# Side-chain swaps in a minibinder for a cupin domain protein

The target is an (S)-ureidoglycine aminohydrolase cupin domain-containing protein from Pseudomonadota.

Target sequence: MSIANIMVYGQKLPAVEESRPDATKIIAGDPLQRTWNYYESSDGKLYSGIWEAEPGTWRINYDEAEYCIILEGQSRLTDEHGAVLELRPGSAIFIPPGFKGTWEVVTRTRKHYVIYL

Starting binder sequence: MSAEERRRLKRELEELIEEARARLRRGEDASETIRRAAEVARKLHGSSSTLIRLAYERQLAKLAKQ

All structures and binding outcomes here are computer predictions rather than measurements.

## Helix 3 and the target's strands

Trial 1 makes the swap Y56->E in the binder's helix 3, and the predicted effect is negative. The tyrosine rests against target L117, whereas glutamate finds no stable partner. Losing that nonpolar contact is the likely cost. The starting design remains the baseline, which changes only when a trial improves on it.

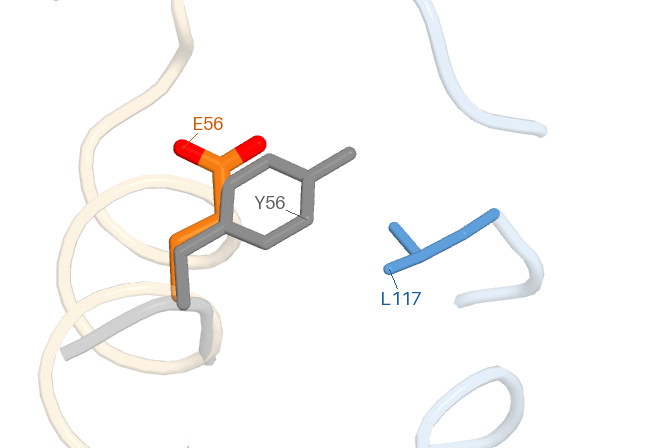
Y56->E beside target L117, with the old side chain in gray, the new one in orange and the target in blue. These views use one predicted model apiece and draw its polar contacts as dashes; the discussion ignores those that don't recur across predictions.

Trial 2 combines L51->Y and K62->Y, and predicted affinity is lower. In the baseline, binder L51 nestles among target W51, Y113 and I115, while binder K62 forms a salt bridge with target E40. The variant cannot be placed reliably on the target. Tyrosine may be too bulky for the leucine's hydrophobic site, but either swap could be responsible.

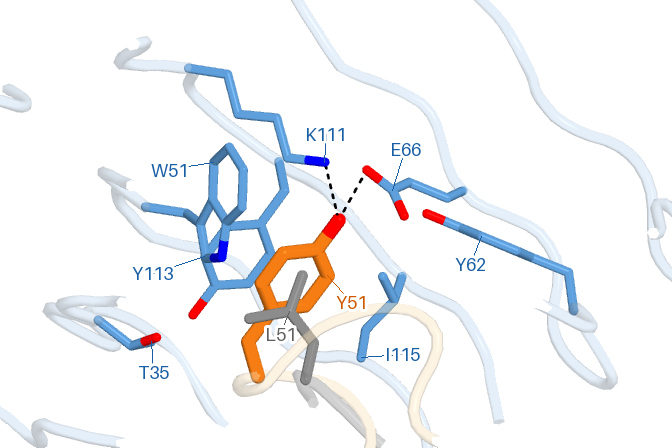
L51->Y among target residues including W51, Y113 and I115.

Trial 3, R58->P, brings a large predicted loss. The arginine pairs with target E17 and lies against target N37; with proline, the binder's placement becomes uncertain. Proline carries no charge and lacks the backbone NH that a helix uses for hydrogen bonding, so it probably disturbs helix 3 as well as removing the salt bridge.

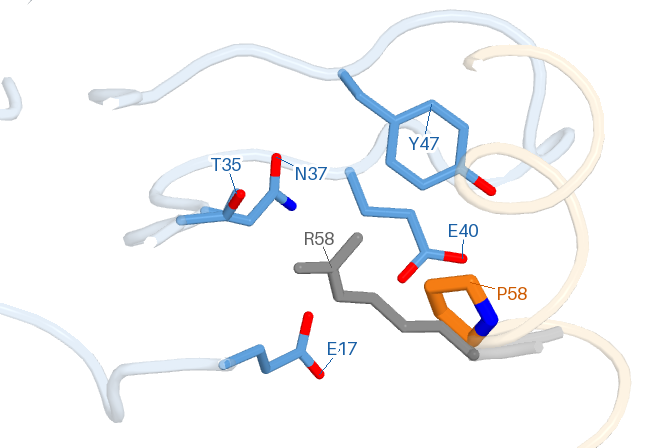
R58->P laid onto the baseline's pose, near target E17, N37 and E40.

Trial 4 pairs L54->N with K62->A and is disfavored by the calculation. Binder position 54 trades its contact with target T35 for one with E17 and a hydrogen bond to S19. Alanine at 62 gives up the salt bridge to target E40. The new hydrogen bond apparently does not repay these losses, though the two swaps cannot be weighed separately.

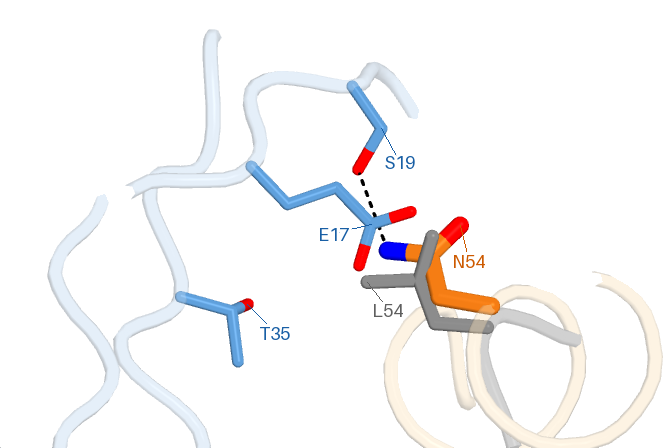
L54->N with target E17, S19 and T35.

Trial 5 makes the swap T50->V, for a predicted gain. Threonine both touches target Q33 and hydrogen-bonds to it; valine, with a methyl in place of the hydroxyl, keeps only the packing. Elsewhere, binder K10 gains a salt bridge to target E64, and the backbone of binder G46 loses its bond to target K25. Perhaps this site suits a nonpolar group better than a partly buried hydroxyl. V50 joins the baseline.

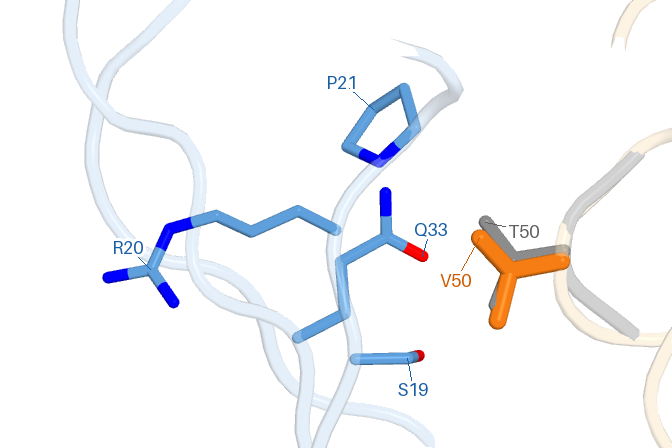
T50->V near target Q33, S19, R20 and P21.

## Around the target's acidic loop and Y47

In trial 6, R6->Y and I52->K together are predicted to be damaging. Binder R6, in helix 1, hydrogen-bonds to target N61 and pairs with the charge of D63; tyrosine keeps a contact with D63 through packing and a hydrogen bond. Binder I52 lies against target E64, I115 and L117, while lysine leaves I115 and forms a salt bridge with D63. A charge may be unwelcome on this partly hydrophobic surface, though the swaps are not separated.

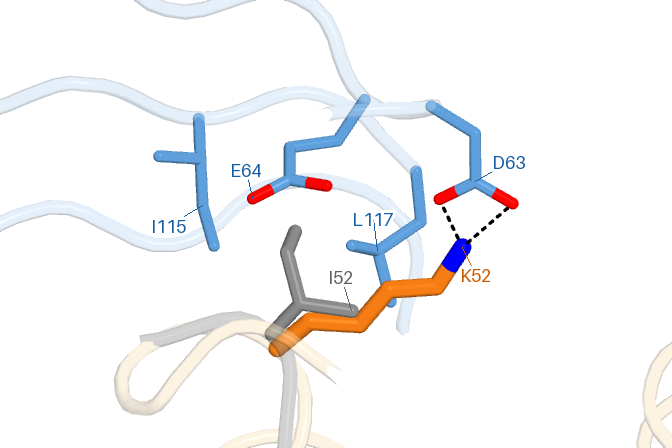
I52->K with target D63, E64, I115 and L117.

Trial 7 brings together R6->M, G46->Y and R53->H, and predicted affinity is much lower. Methionine lies along target N61, Y62 and D63 without arginine's polar bonds, and the new tyrosine meets target D22. Histidine loses the hydrogen bond from binder R53 to the backbone of target R20, plausibly because it is shorter. The added packing seems a poor trade for those polar bonds.

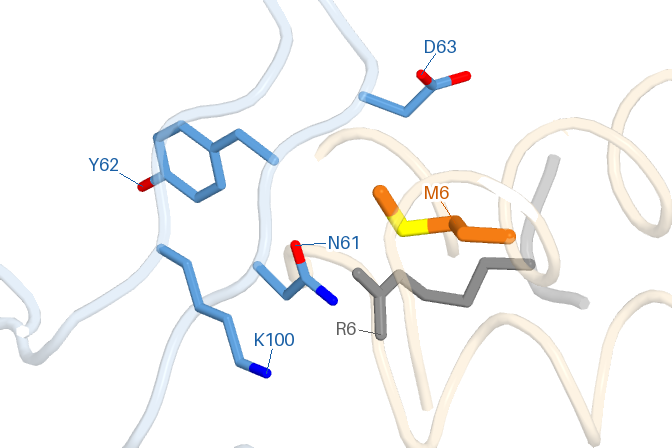
R6->M beside target N61, Y62 and D63.

Trial 8 tests A55->H with K62->N, and the predicted effect is strongly negative. Binder A55 fits against target Y47 and L117, its backbone hydrogen-bonded to Y47. Histidine retains only the packing against Y47, and asparagine at 62 loses the salt bridge to target E40. An imidazole ring may crowd a space suited to a methyl group, although the missing charge pair could also matter.

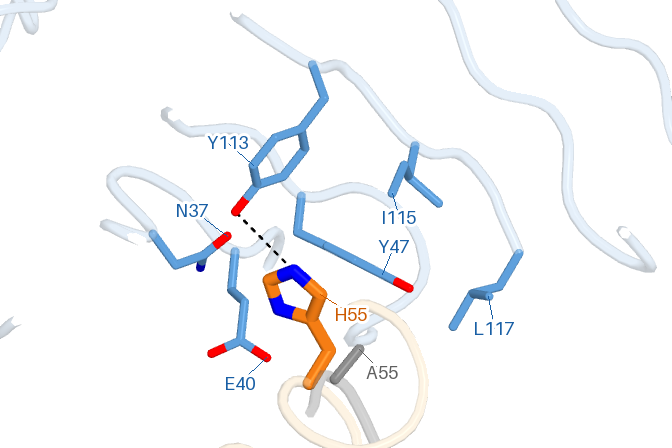
A55->H among target residues including Y47, I115 and L117.

Trial 9, K10->R, leaves predicted affinity about the same. Lysine pairs with target E64, whereas arginine leans on target D63 and hydrogen-bonds to its backbone. Binder S49 picks up a bond to target E64, and binder I52 loses touch with target I115. These exchanges appear to cancel, and the baseline keeps K10.

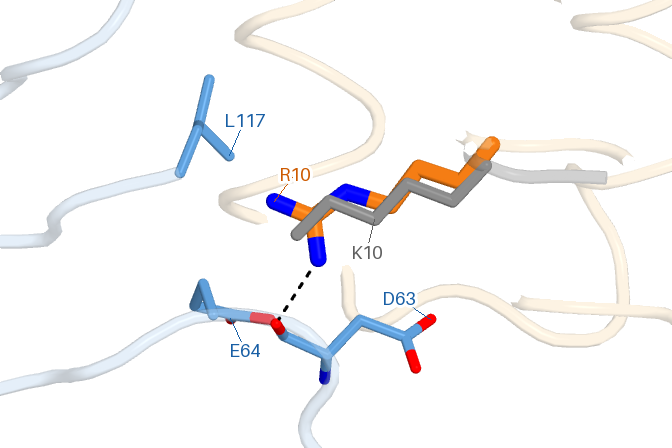
K10->R near target D63, E64 and L117.

Trial 10 combines G46->E, S49->G and I52->G, giving a predicted loss. The glutamate reaches target K25, and binder position 49 makes only a glancing contact before and after. Glycine at 52 merely grazes target E64, I115 and L117, which isoleucine covers, and binder K10 loses its salt bridge. The emptied space is a plausible cause, as is the flexibility of two new glycines.

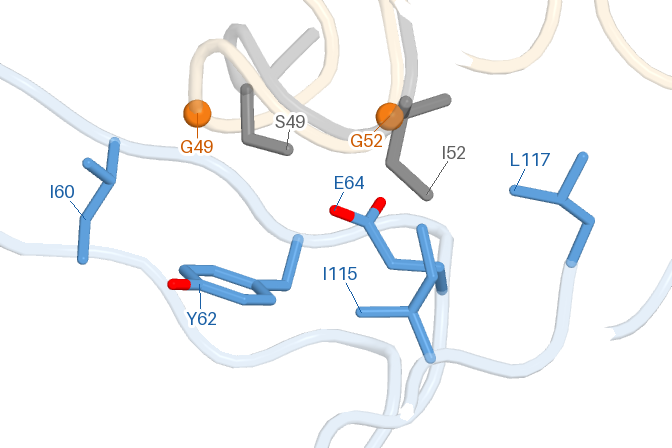
I52->G and S49->G near target Y62, E64, I115 and L117.

Trial 11 makes the swaps E14->D and I52->V, and the calculation favors the pair. Aspartate preserves the salt bridge to target K45, and valine still meets target E64 and L117, though no longer I115. Binder S49 and R53 gain hydrogen bonds to target E64 and S19, respectively. Meanwhile binder A55 loses target L117, and binder K10 leaves target E64 and sits near the like charge of K45. These mixed contacts do not clearly explain the gain. Both swaps enter the baseline.

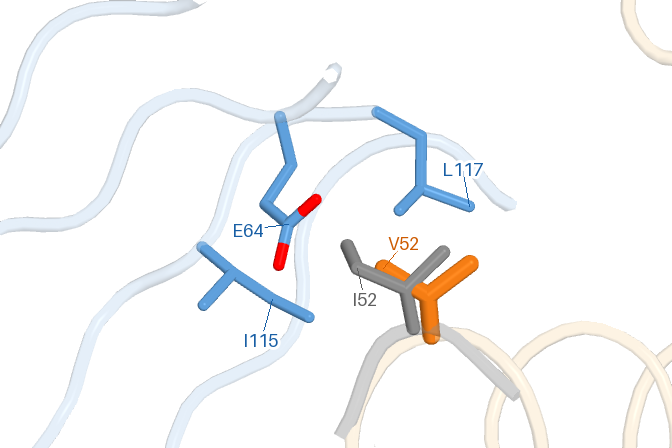
I52->V with target E64, I115 and L117.

## Helix 2, the connecting loop and the face of helix 3

Trial 12 combines R6->Y, S49->T and R58->Q, and the set is predicted to be advantageous. Tyrosine rests on target D63 without arginine's polar bonds. Threonine, in the loop before helix 3, keeps the hydrogen bond to target E64 and adds packing against Y62, presumably through its extra methyl. Glutamine leaves target E17 and N37 to touch and hydrogen-bond with E40. No single swap can take the credit, but predicted affinity evidently can rise even as salt bridges disappear. All three are carried forward.

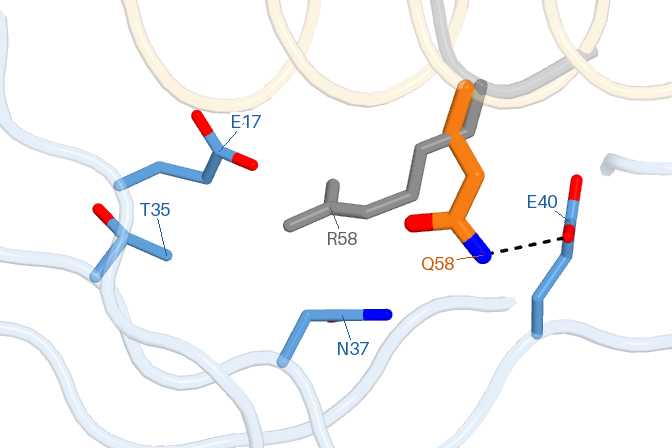
R58->Q with target E17, T35, N37 and E40.

In trial 13, H45->K and G46->N are predicted to be tolerated, with no clear change. Both original residues sit in helix 2 and only brush target D22. Asparagine now hydrogen-bonds to that aspartate, while lysine has no lasting partner. A bond at the rim may be worth little because water competes for it. The baseline is unchanged.

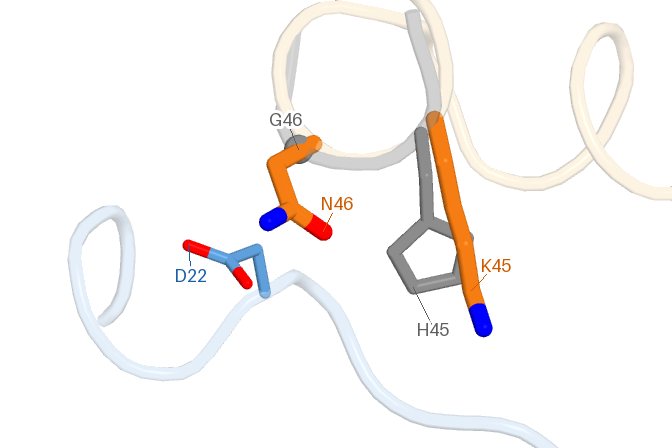
G46->N and H45->K beside target D22.

Trial 14 pairs L51->P with V52->Q and is strongly disfavored by the calculation. Binder L51 contacts target T35, W51, Y113 and I115, and binder V52 covers target E64 and L117. No dependable arrangement emerges for the variant. A reasonable inference is that a short proline and a polar glutamine cannot replace this hydrophobic pair.

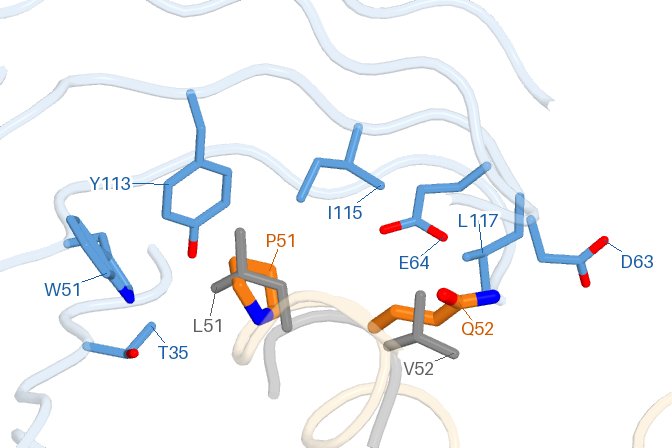
L51->P and V52->Q among target residues including W51, E64, Y113, I115 and L117.

Trial 15 applies D14->E, T49->G and V52->G, for a large predicted loss. Glutamate keeps the salt bridge to target K45. The glycines make backbone hydrogen bonds, both to target E64 and the first also to N61, but the packing against Y62, E64 and L117 is gone. The binder settles differently, its V50 leaving target Q33 and its L54 leaving target E17. This suggests that side chains at 49 and 52 help position the whole helix.

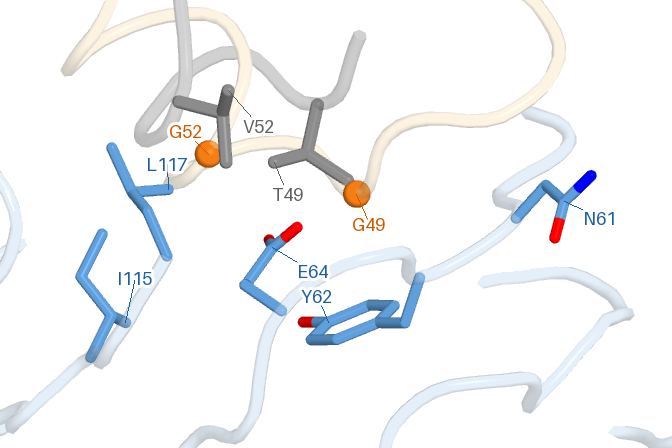
T49->G and V52->G with target N61, Y62, E64, I115 and L117.

Trial 16 makes the swap L54->K, and predicted affinity is far lower. Leucine lies across target E17 and T35. Lysine forms a salt bridge with E17 but loses T35, as asparagine does in trial 4. Because this swap stands alone, it shows that position 54 matters. Nonpolar packing probably counts for more here than a charge pair, whose partners must shed water to meet.

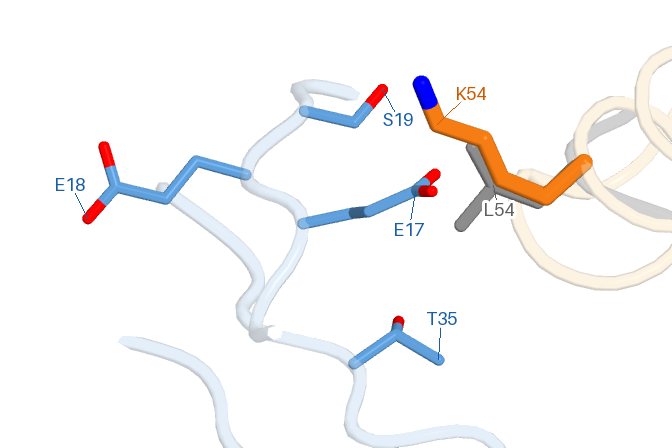
L54->K near target E17, E18, S19 and T35.

Trial 17 tries H45->K with G46->K, and the predicted effect is neutral. Lysine at 45 again holds on to nothing, while lysine at 46 touches target D22 without forming a salt bridge. Extra contact with this aspartate again seems to add little, and neither swap is kept.

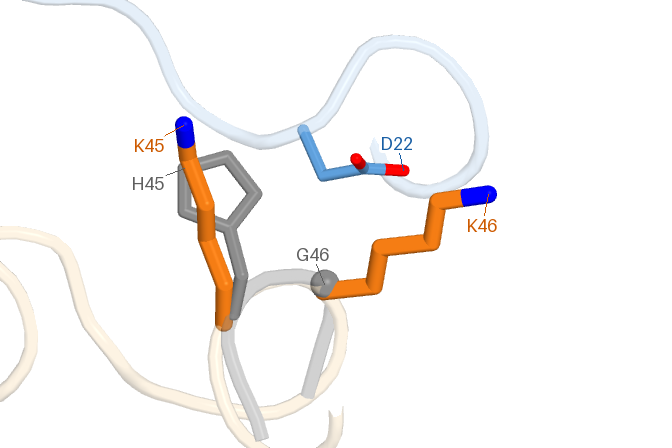
G46->K and H45->K beside target D22.

Trial 18, K10->N with G46->R, is predicted to be severely damaging. In the baseline, binder K10 sits near the like-charged target K45, and binder G46 skims target D22 and K25. The variant's position on the target is too uncertain to interpret, and the old contacts do not explain so large a loss.

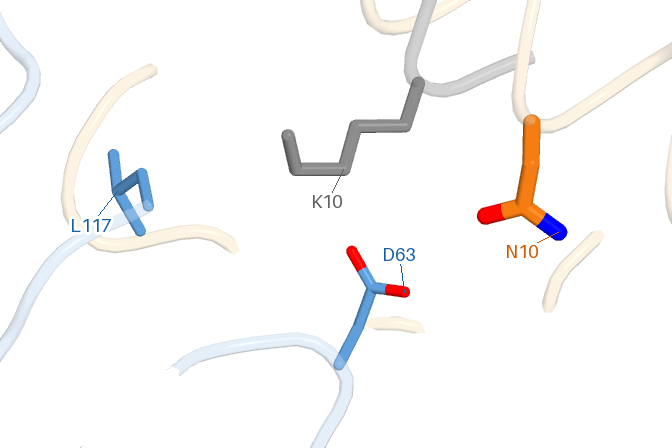
K10->N laid onto the baseline's pose, near target D63 and L117.

Trial 19 combines G46->Q and Q58->L, with a strongly negative predicted effect. Binder position 46 gains a backbone hydrogen bond to target K25. Leucine at 58 touches target N37 but abandons E40, and binder R53 switches its hydrogen bond from the backbone of target R20 to S19. Position 58 lies between acidic target residues and may need a polar side chain, although the swap at 46 could contribute.

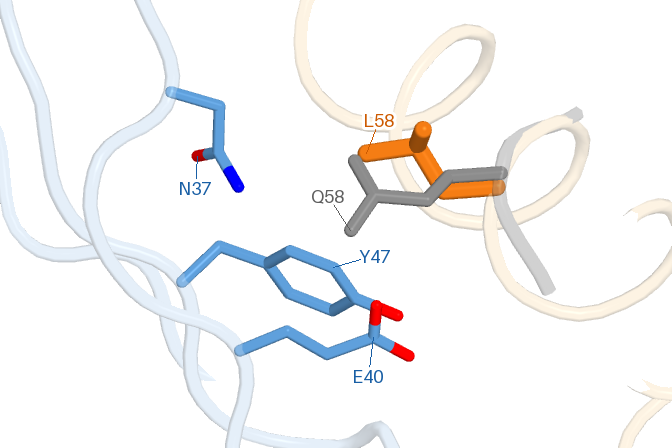
Q58->L with target N37, E40 and Y47.

## The whole interface

The best design is the baseline from trial 12, with far higher predicted affinity than the start. It carries R6->Y, E14->D, S49->T, T50->V, I52->V and R58->Q.

Final binder sequence: MSAEEYRRLKRELDELIEEARARLRRGEDASETIRRAAEVARKLHGSSTVLVRLAYEQQLAKLAKQ

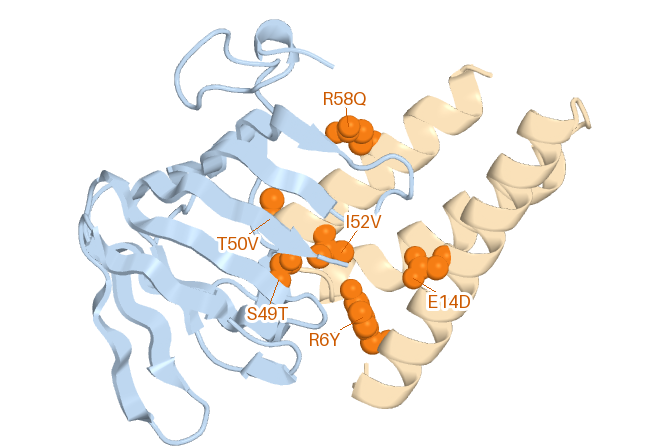
The final complex, with the target in pale blue, the binder in pale orange and side chains that differ from the start as orange spheres.

The predictions favor a largely nonpolar face on helix 3. Binder L51 sits among target T35, W51, Y113 and I115, while binder L54 covers target T35 and binder Y56 rests on target L117. Compact residues complete that face: valine at 50 against target Q33, valine at 52 against E64 and L117, and alanine at 55 against Y47. Single swaps support the choices at 50, 54 and 56; the others are inferred from combinations.

Around this face, the favored design places polar side chains. Binder T49 bonds to target E64, R53 to the backbone of target R20, Q59 to target G44 and Y47, and Q58 and K62 to target E40. From helix 1, Y6 and R7 meet target D63, D14 pairs with target K45, and R21 reaches target D43. Binder R7, R21 and Q59 are untested.

The calculation disfavors lysine at 54, glutamate at 56, and designs with proline in helix 3, bulky rings at 51 or 55, or glycine or a long polar side chain at 52. No design with a side chain added at 46 improves the prediction. Above all, the predictions favor preserving the close nonpolar fit of helix 3 over trading it for a new hydrogen bond or salt bridge.